The starting design is a nanobody of 121 residues, and it sits with all three of its loops against one face of its target, the N-terminal domain-containing protein of a bacterial type I restriction enzyme R protein. Everything told here about shapes and binding was computed; nothing was measured in a laboratory. Residues are numbered sequentially along each chain as shown, not by an antibody numbering scheme.

Target sequence: MSEELLQRNLLESPGKIGIWDFYNIGATSVKTLKEYGIIRNVDYGEVEKKKIDGLIVQRKKVIAVIEYKKPSEFRTLSQQEKAIKQEIQVAKKLDSKIIIAT

Starting design: QVQLVESGGRLVQTGGSLRLSCAASGDTFSLIIVGWFRQAPGKEREFVAAILWQVGTTYYADSVAGRFTISRDNAKNTVALQMNSLKPEDTAIYYCAANTRGSRTGEFNYWGQGTQVTVSS

In silico complex, binder last:
């Protein structure tokens, strides 16, 4: 299965955990998530161009955004602060929690 | 690789309580979601409860909401399921399961061996 087809399949048919939808999709923009109807159809401003690695959603409410980091990119306090800062704008706009998975 | 081992299943009377435990080991930093599922004889496996590993957000199936509580021990790599007001229909094998960063399908890719819970009248 091509990577493009796999990503589209995941966007259209996420994993299910009760009423939670889990999108483990790899680098996907907020704009694309909106276009697929996964999140609410509102103006997310400059955050629309930001990409996230995954998300957990309940009826278009984003419960958590997920960022994957290699352990080598998440070792120092400076690297940890940078990773959180990169996600905090997206998380605030989506009113969600942040998960950094290593 | 993550390994999950359940414990605590036993026979209890209707109205009783029971606490199940799930010990996670291995690459636990990759955990995203840990959940409990159950399967009664002749039935499909059903979702019971889930917790987001890092942030502690929980979710419950309607059939157990208000009676069961899923929690994580902050000092240990364990997830517990406190089951109160047990009913005969709660009788099942209970499985701990996890979703990790390595799963592209969003499915639970690690499962424990299961622990038997039997609720008698």
């Amino acid at each position: 299965m091509s990577e493009e087809l796999l990503q589209r399949n995941l966007l259209e048919s996420p994993g299910k955990i009760g009423i939670w939808d889990f999108y483990n999709i790899g680098a996907t923009s907020v704009k694309t998530l909106k276009e697929y109807g996964i999140i609410r159809n509102v103006d997310y401003g400059e955050v629309e161009k930001k990409k996230i690695d995954g998300l957990i959603v309940q009826r278009k409410k984003v419960i958590a955004v997920i960022e994957y980091k290699k352990p080598s990119e998440f070792r120092t306090l400076s690297q940890q602060e940078k990773a959180i800062k990169q996600e905090i704008q997206v998380a605030k706009k989506l009113d969600s929690k942040i998960i950094i998975a290593t | 690789q993550v390994q999950l081992v359940e414990s605590g299943g036993r026979l209890v009377q209707t109205g009783g309580s029971l606490r199940l435990s799930c010990a996670a080991s291995g690459d636990t930093f990759s955990l995203i979601i840990v959940g409990w599922f159950r399967q009664a004889p002749g039935k499909e496996r059903e979702f019971v409860a889930a917790i987001l590993w890092q942030v502690g957000t929980t979710y419950y199936a309607d059939s157990v909401a208000g009676r069961f509580t899923i929690s994580r021990d902050n000092a240990k790599n364990t997830v517990a399921l406190q089951m109160n007001s047990l009913k005969p229909e709660d009788t099942a094998i209970y499985y701990c399961a996890a979703n990790t960063r390595g799963s592209r399908t969003g499915e639970f890719n690690y499962w424990g061996q299961g622990t038997q819970v039997t609720v008698s009248s």

The face that the nanobody covered was largely greasy, built from the target's strand residues I17, W20, F22, I56 and Y68. In the binder's CDR1, I32 lay against the target's F22 and Y68, while I33 reached I17, F22 and I56. From CDR2, L52 met W20 and I56, and Y59 covered the stretch from I17 to W20. Q54 hydrogen-bonded to the backbone of I100, near the target's far end. In CDR3, N99 touched F22, R101 lay against Y68 and T102, and F108 covered I17. F47, from the framework, also touched I17.

The first edit was F29L, in CDR1. Predicted binding was unchanged, so the starting design remained the best design so far. F29 had only grazed the target's A101 and T102, and L29 did the same. One greasy side chain had replaced another at the rim, which probably left little to gain or lose.

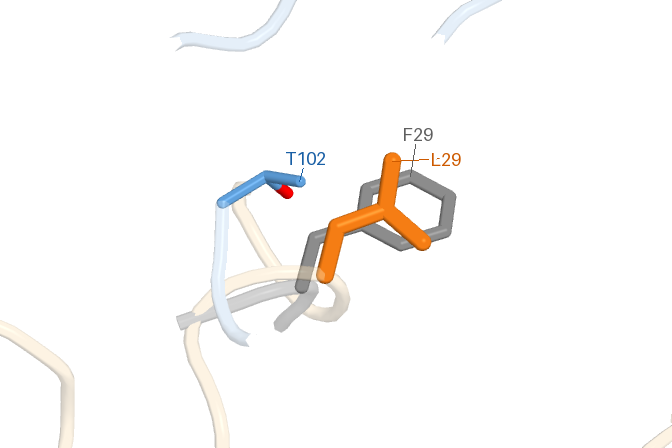
F29L near the target's T102, with the old side chain in gray, the new one in orange and the target in blue. Only one of the repeated predictions is pictured each time, with dashes for its possible hydrogen bonds; a bond that most other predictions lack is treated as absent in the text.

Next came S30P, one position along in CDR1. It too was predicted to bind about as well as the best design so far, and it was not kept. Neither S30 nor P30 held a steady contact with the target. A hydrogen bond between the binder's T57 and the target's K97 disappeared, but that loss did not show in the outcome.

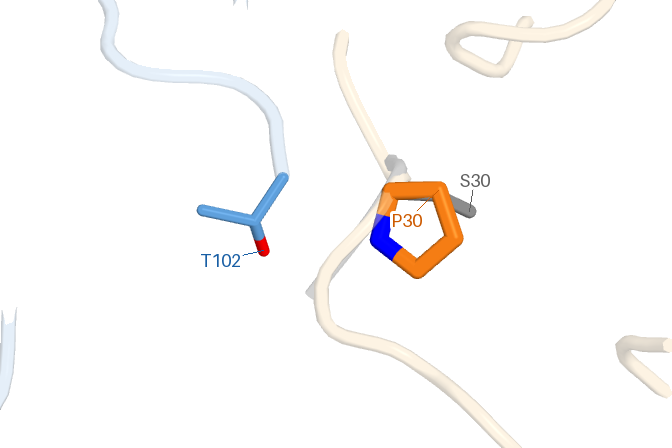
S30P in CDR1, with the target's T102 drawn.

The third design carried N99L, in CDR3. Predicted binding was improved, and L99 was carried forward in the new best design so far. N99 had lain against the target's F22, and L99 did as well, although the binder's I33 lost its own contact with F22. The likely reason is polarity: a greasy leucine suits an aromatic neighbor better than asparagine's polar amide does.

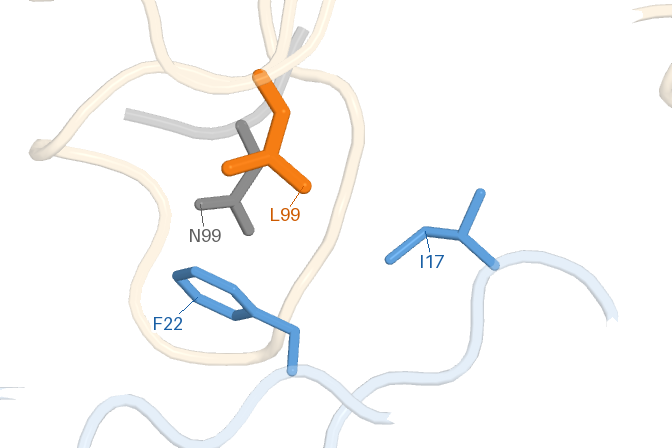
N99L beside the target's I17 and F22.

I32Q then changed CDR1 on top of L99. This design was predicted to bind far worse, and I32 stayed. Before the edit, I32 had rested against the target's F22, I66 and Y68. With Q32, the modelling no longer settled on a trustworthy placement, so there are no new contacts to compare. Putting a polar amide among greasy and aromatic residues probably cost too much.

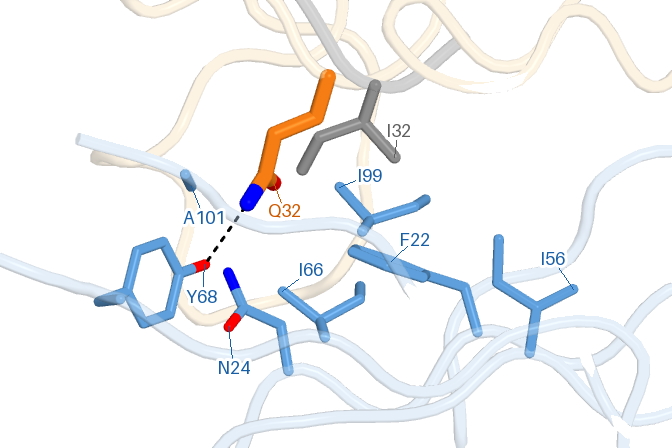
I32Q, with the target's F22, N24, I56, I66, Y68, I99 and A101 drawn.

R101K, in CDR3, left predicted binding unchanged, and R101 was retained. The arginine had touched the target's Y68 and T102, and its side chain had hydrogen-bonded to the backbone of K69, A101 and T102. K101 kept both neighbors but only the hydrogen bond to T102. Both side chains are long and positively charged, which may be what mattered here.

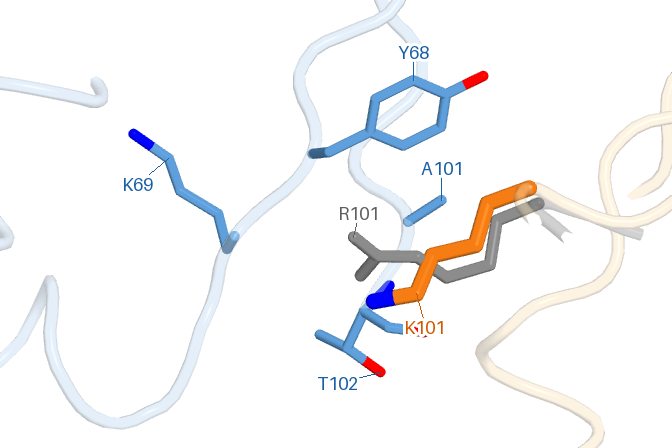
R101K near the target's Y68, K69, A101 and T102.

F29L was tried again, now with L99 in place. Once more it was predicted to bind about the same, and F29 stayed. This time the backbone of L29 formed a hydrogen bond with the backbone of the target's T102, and the binder's Y59 regained a contact with I17. Against that, R101 lost its hydrogen bond to the backbone of A101. These small exchanges may have canceled out.

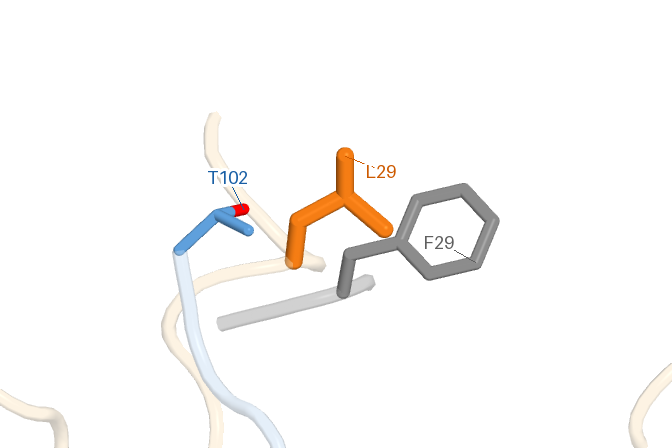
F29L with L99 present, near the target's T102.

L52I, in CDR2, was the next edit. It was predicted to stabilize the complex, a plain improvement, and I52 joined L99 in the best design so far. Leucine and isoleucine both lay against the target's W20 and I56, so the direct contacts do not separate them. Elsewhere, L99 gained I17 and the backbone of R101 gained a hydrogen bond to N24, while F47 lost I17 and Y59 lost its hydrogen bond to the backbone of I19. Since the two side chains are equally greasy and similar in size, the difference may come down to shape.

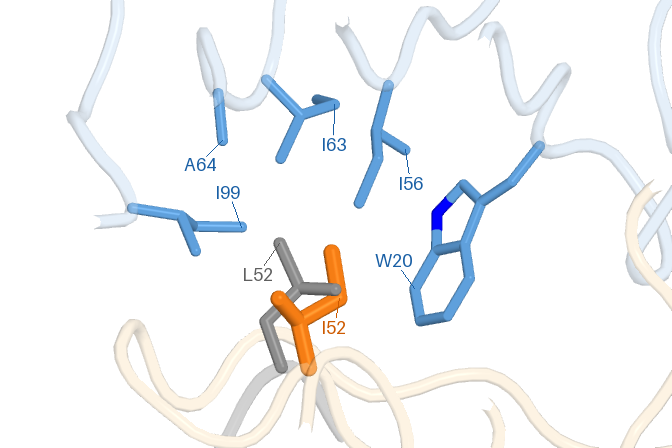
L52I, with the target's W20, I56, I63, A64 and I99 drawn.

Y59N followed, also in CDR2. Predicted binding was improved again, and N59 was carried forward along with L99 and I52. Y59 had covered the target's G18, I19 and W20 without a hydrogen bond. N59 still touched all three, and its side chain now hydrogen-bonded to the backbone of I17 and I19. A short polar amide seems well suited to this exposed backbone. Nearby, F47 gained a contact with G18 and I52 one with I99, though R101 lost T102.

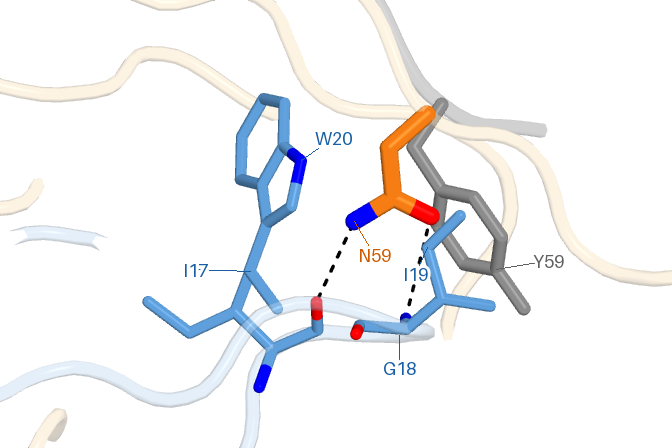
Y59N along the target's I17, G18, I19 and W20.

F108K moved to the end of CDR3. This design was predicted to bind worse, and F108 stayed. The phenylalanine had lain against the target's I17, whereas K108 found no steady partner and the whole binder shifted on the target. I33 and F37 picked up I17 in the new arrangement, but I32 lost Y68 and I52 lost I99. A charged side chain was probably a poor replacement for an aromatic one beside isoleucine.

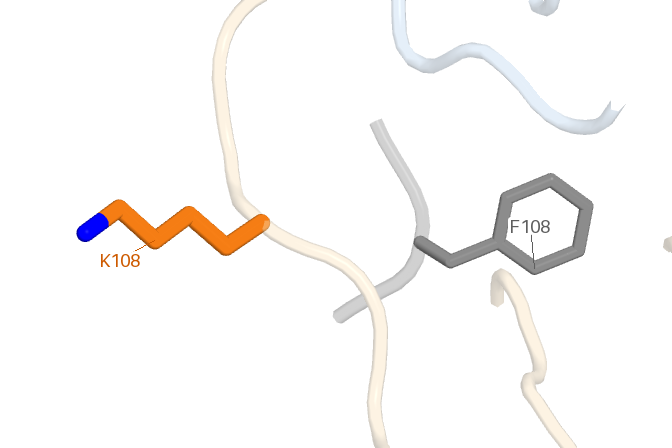
F108K, with the old binder laid onto the new pose and no target residue close enough to draw.

With T105Y, elsewhere in CDR3, predicted binding was unchanged, and T105 was kept. The threonine had made only passing contact with the target's L10 and G15. Y105 settled against L6 and L10, a real gain in greasy contact, but R104 gave up its hydrogen bond to the backbone of N24. One may have offset the other.

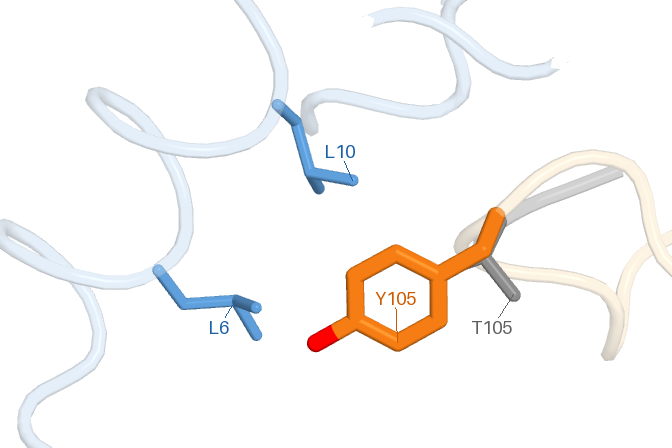
T105Y beside the target's L6 and L10.

I52W returned to CDR2. It was predicted to bind far worse than the best design so far, so I52 remained. The isoleucine had been touching the target's W20, I56 and I99. With tryptophan there, no reliable placement emerged, and the new contacts cannot be read. Tryptophan is greasy too, so its much larger size is the likelier problem.

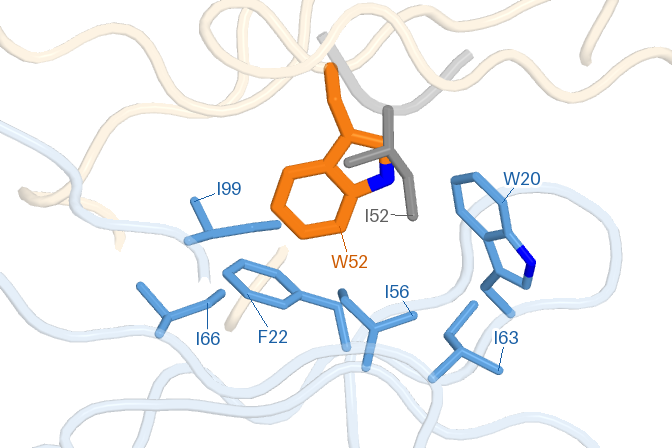
I52W, with the target's W20, F22, I56, I63, I66 and I99 drawn.

F108Y tested a much smaller change than lysine had. Even so, it was predicted to destabilize the complex strongly, and F108 was kept. Y108 still lay against the target's I17. What vanished was elsewhere: the backbone hydrogen bond from F29 to T102, the one from N59 to the backbone of I19, and the salt bridge between R104 and the target's E3. Tyrosine differs from phenylalanine by one hydroxyl, so that added polar group was probably unwelcome, but the contacts alone do not explain so large a drop.

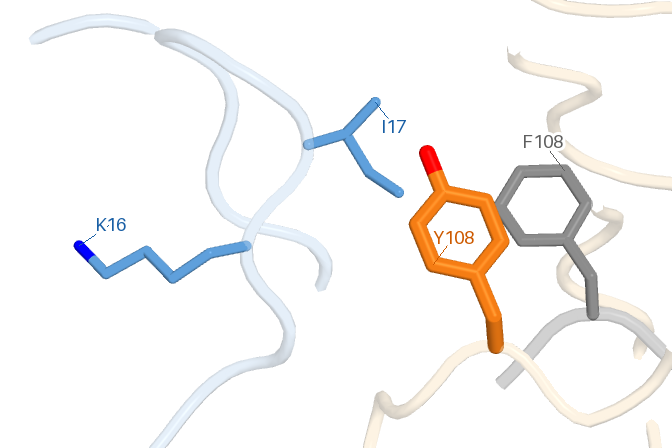
F108Y near the target's K16 and I17.

L99M revisited the CDR3 position that had changed from asparagine to leucine. Predicted binding was reduced, and L99 stayed. M99 touched the same two target residues, I17 and F22. The losses lay around it: F29's backbone bond to T102, R101's backbone bond to N24, and the salt bridge from R104 to E3. Methionine is greasy but more flexible than leucine, which may make it a less steady fit.

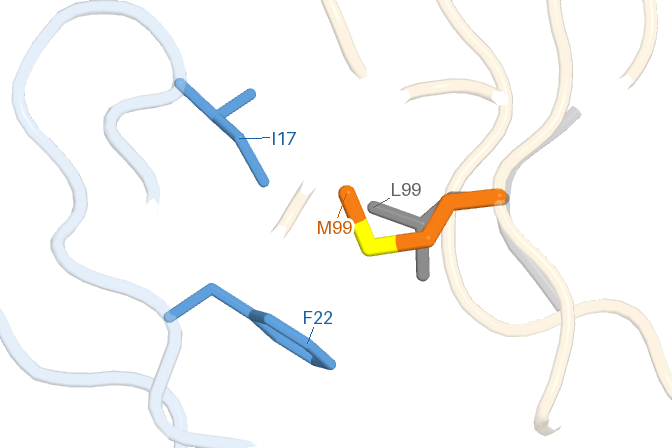
L99M beside the target's I17 and F22.

L31I, in CDR1, was predicted to bind about the same, and L31 was retained. Neither side chain had a steady contact with the target. R101 gained a hydrogen bond to the backbone of A101 and a contact with T102, yet the prediction did not move.

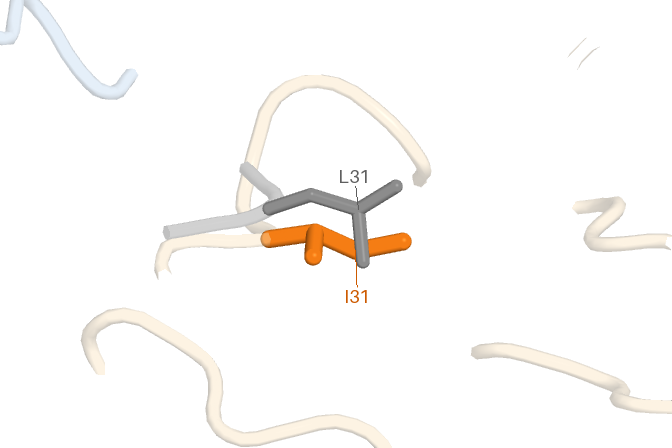
L31I in CDR1, where no target residue is close enough to draw.

R101K was then repeated with L99, I52 and N59 all present. Again predicted binding was unchanged, and R101 stayed. K101 kept the backbone hydrogen bond to N24 and the contact with Y68, and added T102, both by touch and by a hydrogen bond to its backbone. As before, swapping one long, positively charged side chain for another made no clear difference.

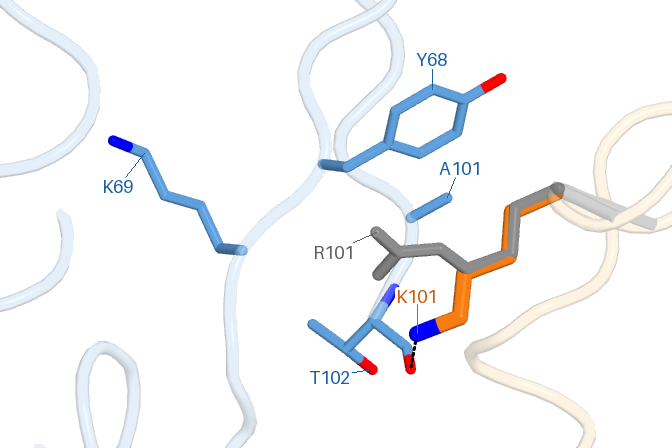
R101K with the three carried edits present, near the target's Y68, K69, A101 and T102.

F29L also came back on this newer background. It was predicted to bind no better and no worse, so F29 stayed. Both residues made the same backbone hydrogen bond to the target's T102, a bond that does not rely on the side chain.

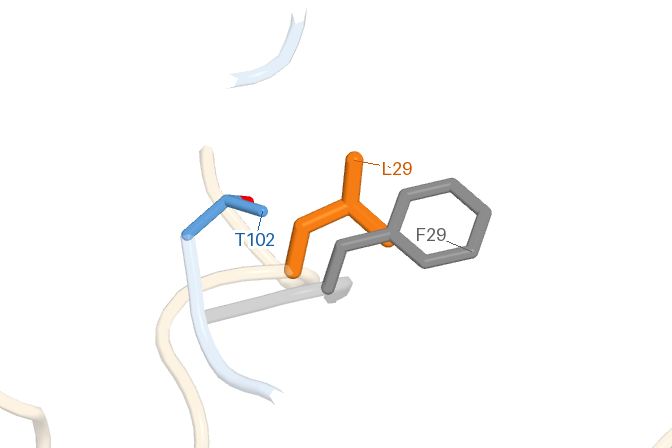
F29L with the three carried edits present, near the target's T102.

G106L placed a side chain on a CDR3 glycine. The design was predicted to bind far worse, and G106 was kept. G106 had only brushed the target's G15, I17 and F22, while L106 pressed against L10, P14, G15, F22 and N24. Despite those extra contacts, the backbone bonds from F29 to T102 and from R101 to N24 were lost, as was the salt bridge from R104 to E3. Leucine's bulk probably did not fit without disturbing its surroundings.

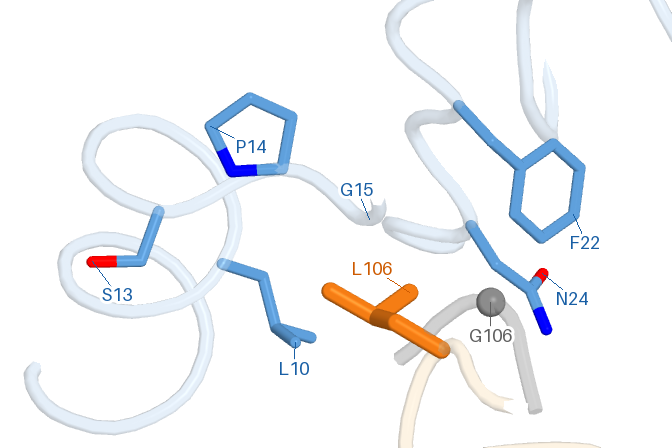
G106L, with the target's L10, S13, P14, G15, F22 and N24 drawn.

T58G, in CDR2, left predicted binding unchanged, and T58 stayed. Both residues made only slight contact with the target's W20. T57 lost its own contact with W20, while I33 gained I17 and R104 gained a hydrogen bond to the backbone of I25. Position 58 seems to have contributed little through its side chain.

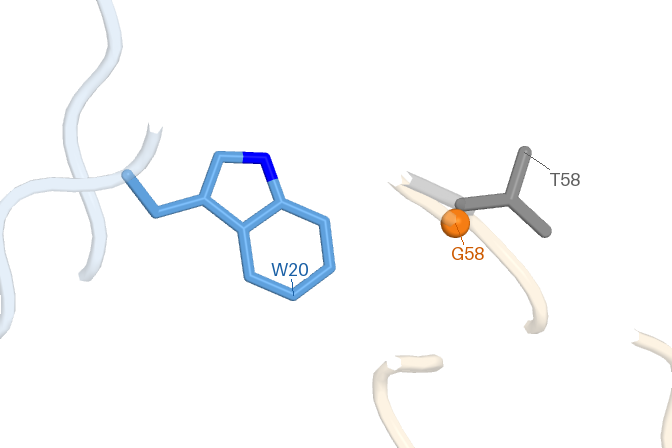
T58G near the target's W20.

The overall best was therefore the design with N99L, L52I and Y59N, which was predicted to bind far better than the starting design, in a confidently modelled pose.

Final design: QVQLVESGGRLVQTGGSLRLSCAASGDTFSLIIVGWFRQAPGKEREFVAAIIWQVGTTNYADSVAGRFTISRDNAKNTVALQMNSLKPEDTAIYYCAALTRGSRTGEFNYWGQGTQVTVSS

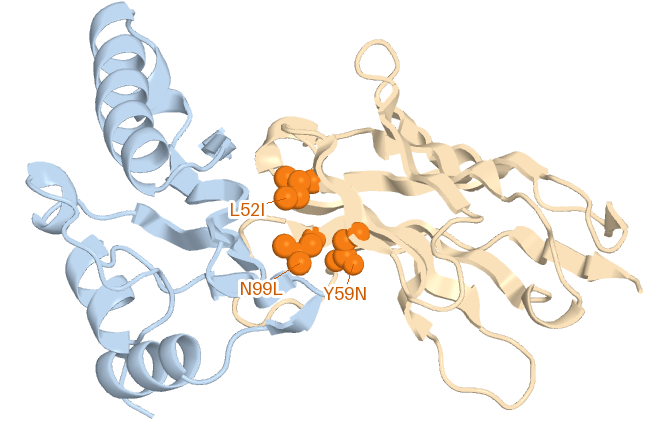
The whole final complex, with the target in pale blue, the binder in pale orange and the changed side chains N99L, L52I and Y59N as orange spheres.

For this target, the predictions favor a greasy core with a few well-placed polar groups around it. Position 32 should stay greasy to meet F22, I66 and Y68; glutamine there was strongly disfavored. Position 52 favors isoleucine over leucine against W20 and I56, and tryptophan appears too large. Position 99 favors leucine over both asparagine and methionine beside I17 and F22. Position 108 favors phenylalanine against I17, since lysine and even tyrosine were predicted to do worse.

Position 59 is where polarity paid: asparagine could touch G18, I19 and W20 while hydrogen-bonding to the backbone of I17 and I19. Position 101 accepts either arginine or lysine near Y68. At position 106, glycine is favored and leucine's bulk is best avoided. Positions 29, 30, 31, 58 and 105 tolerated the edits tried, so they look like poor places to seek large gains, though only one substitution was tested at each. The broader caution is that new contacts did not guarantee better predicted binding: L106 gained several and still fared far worse.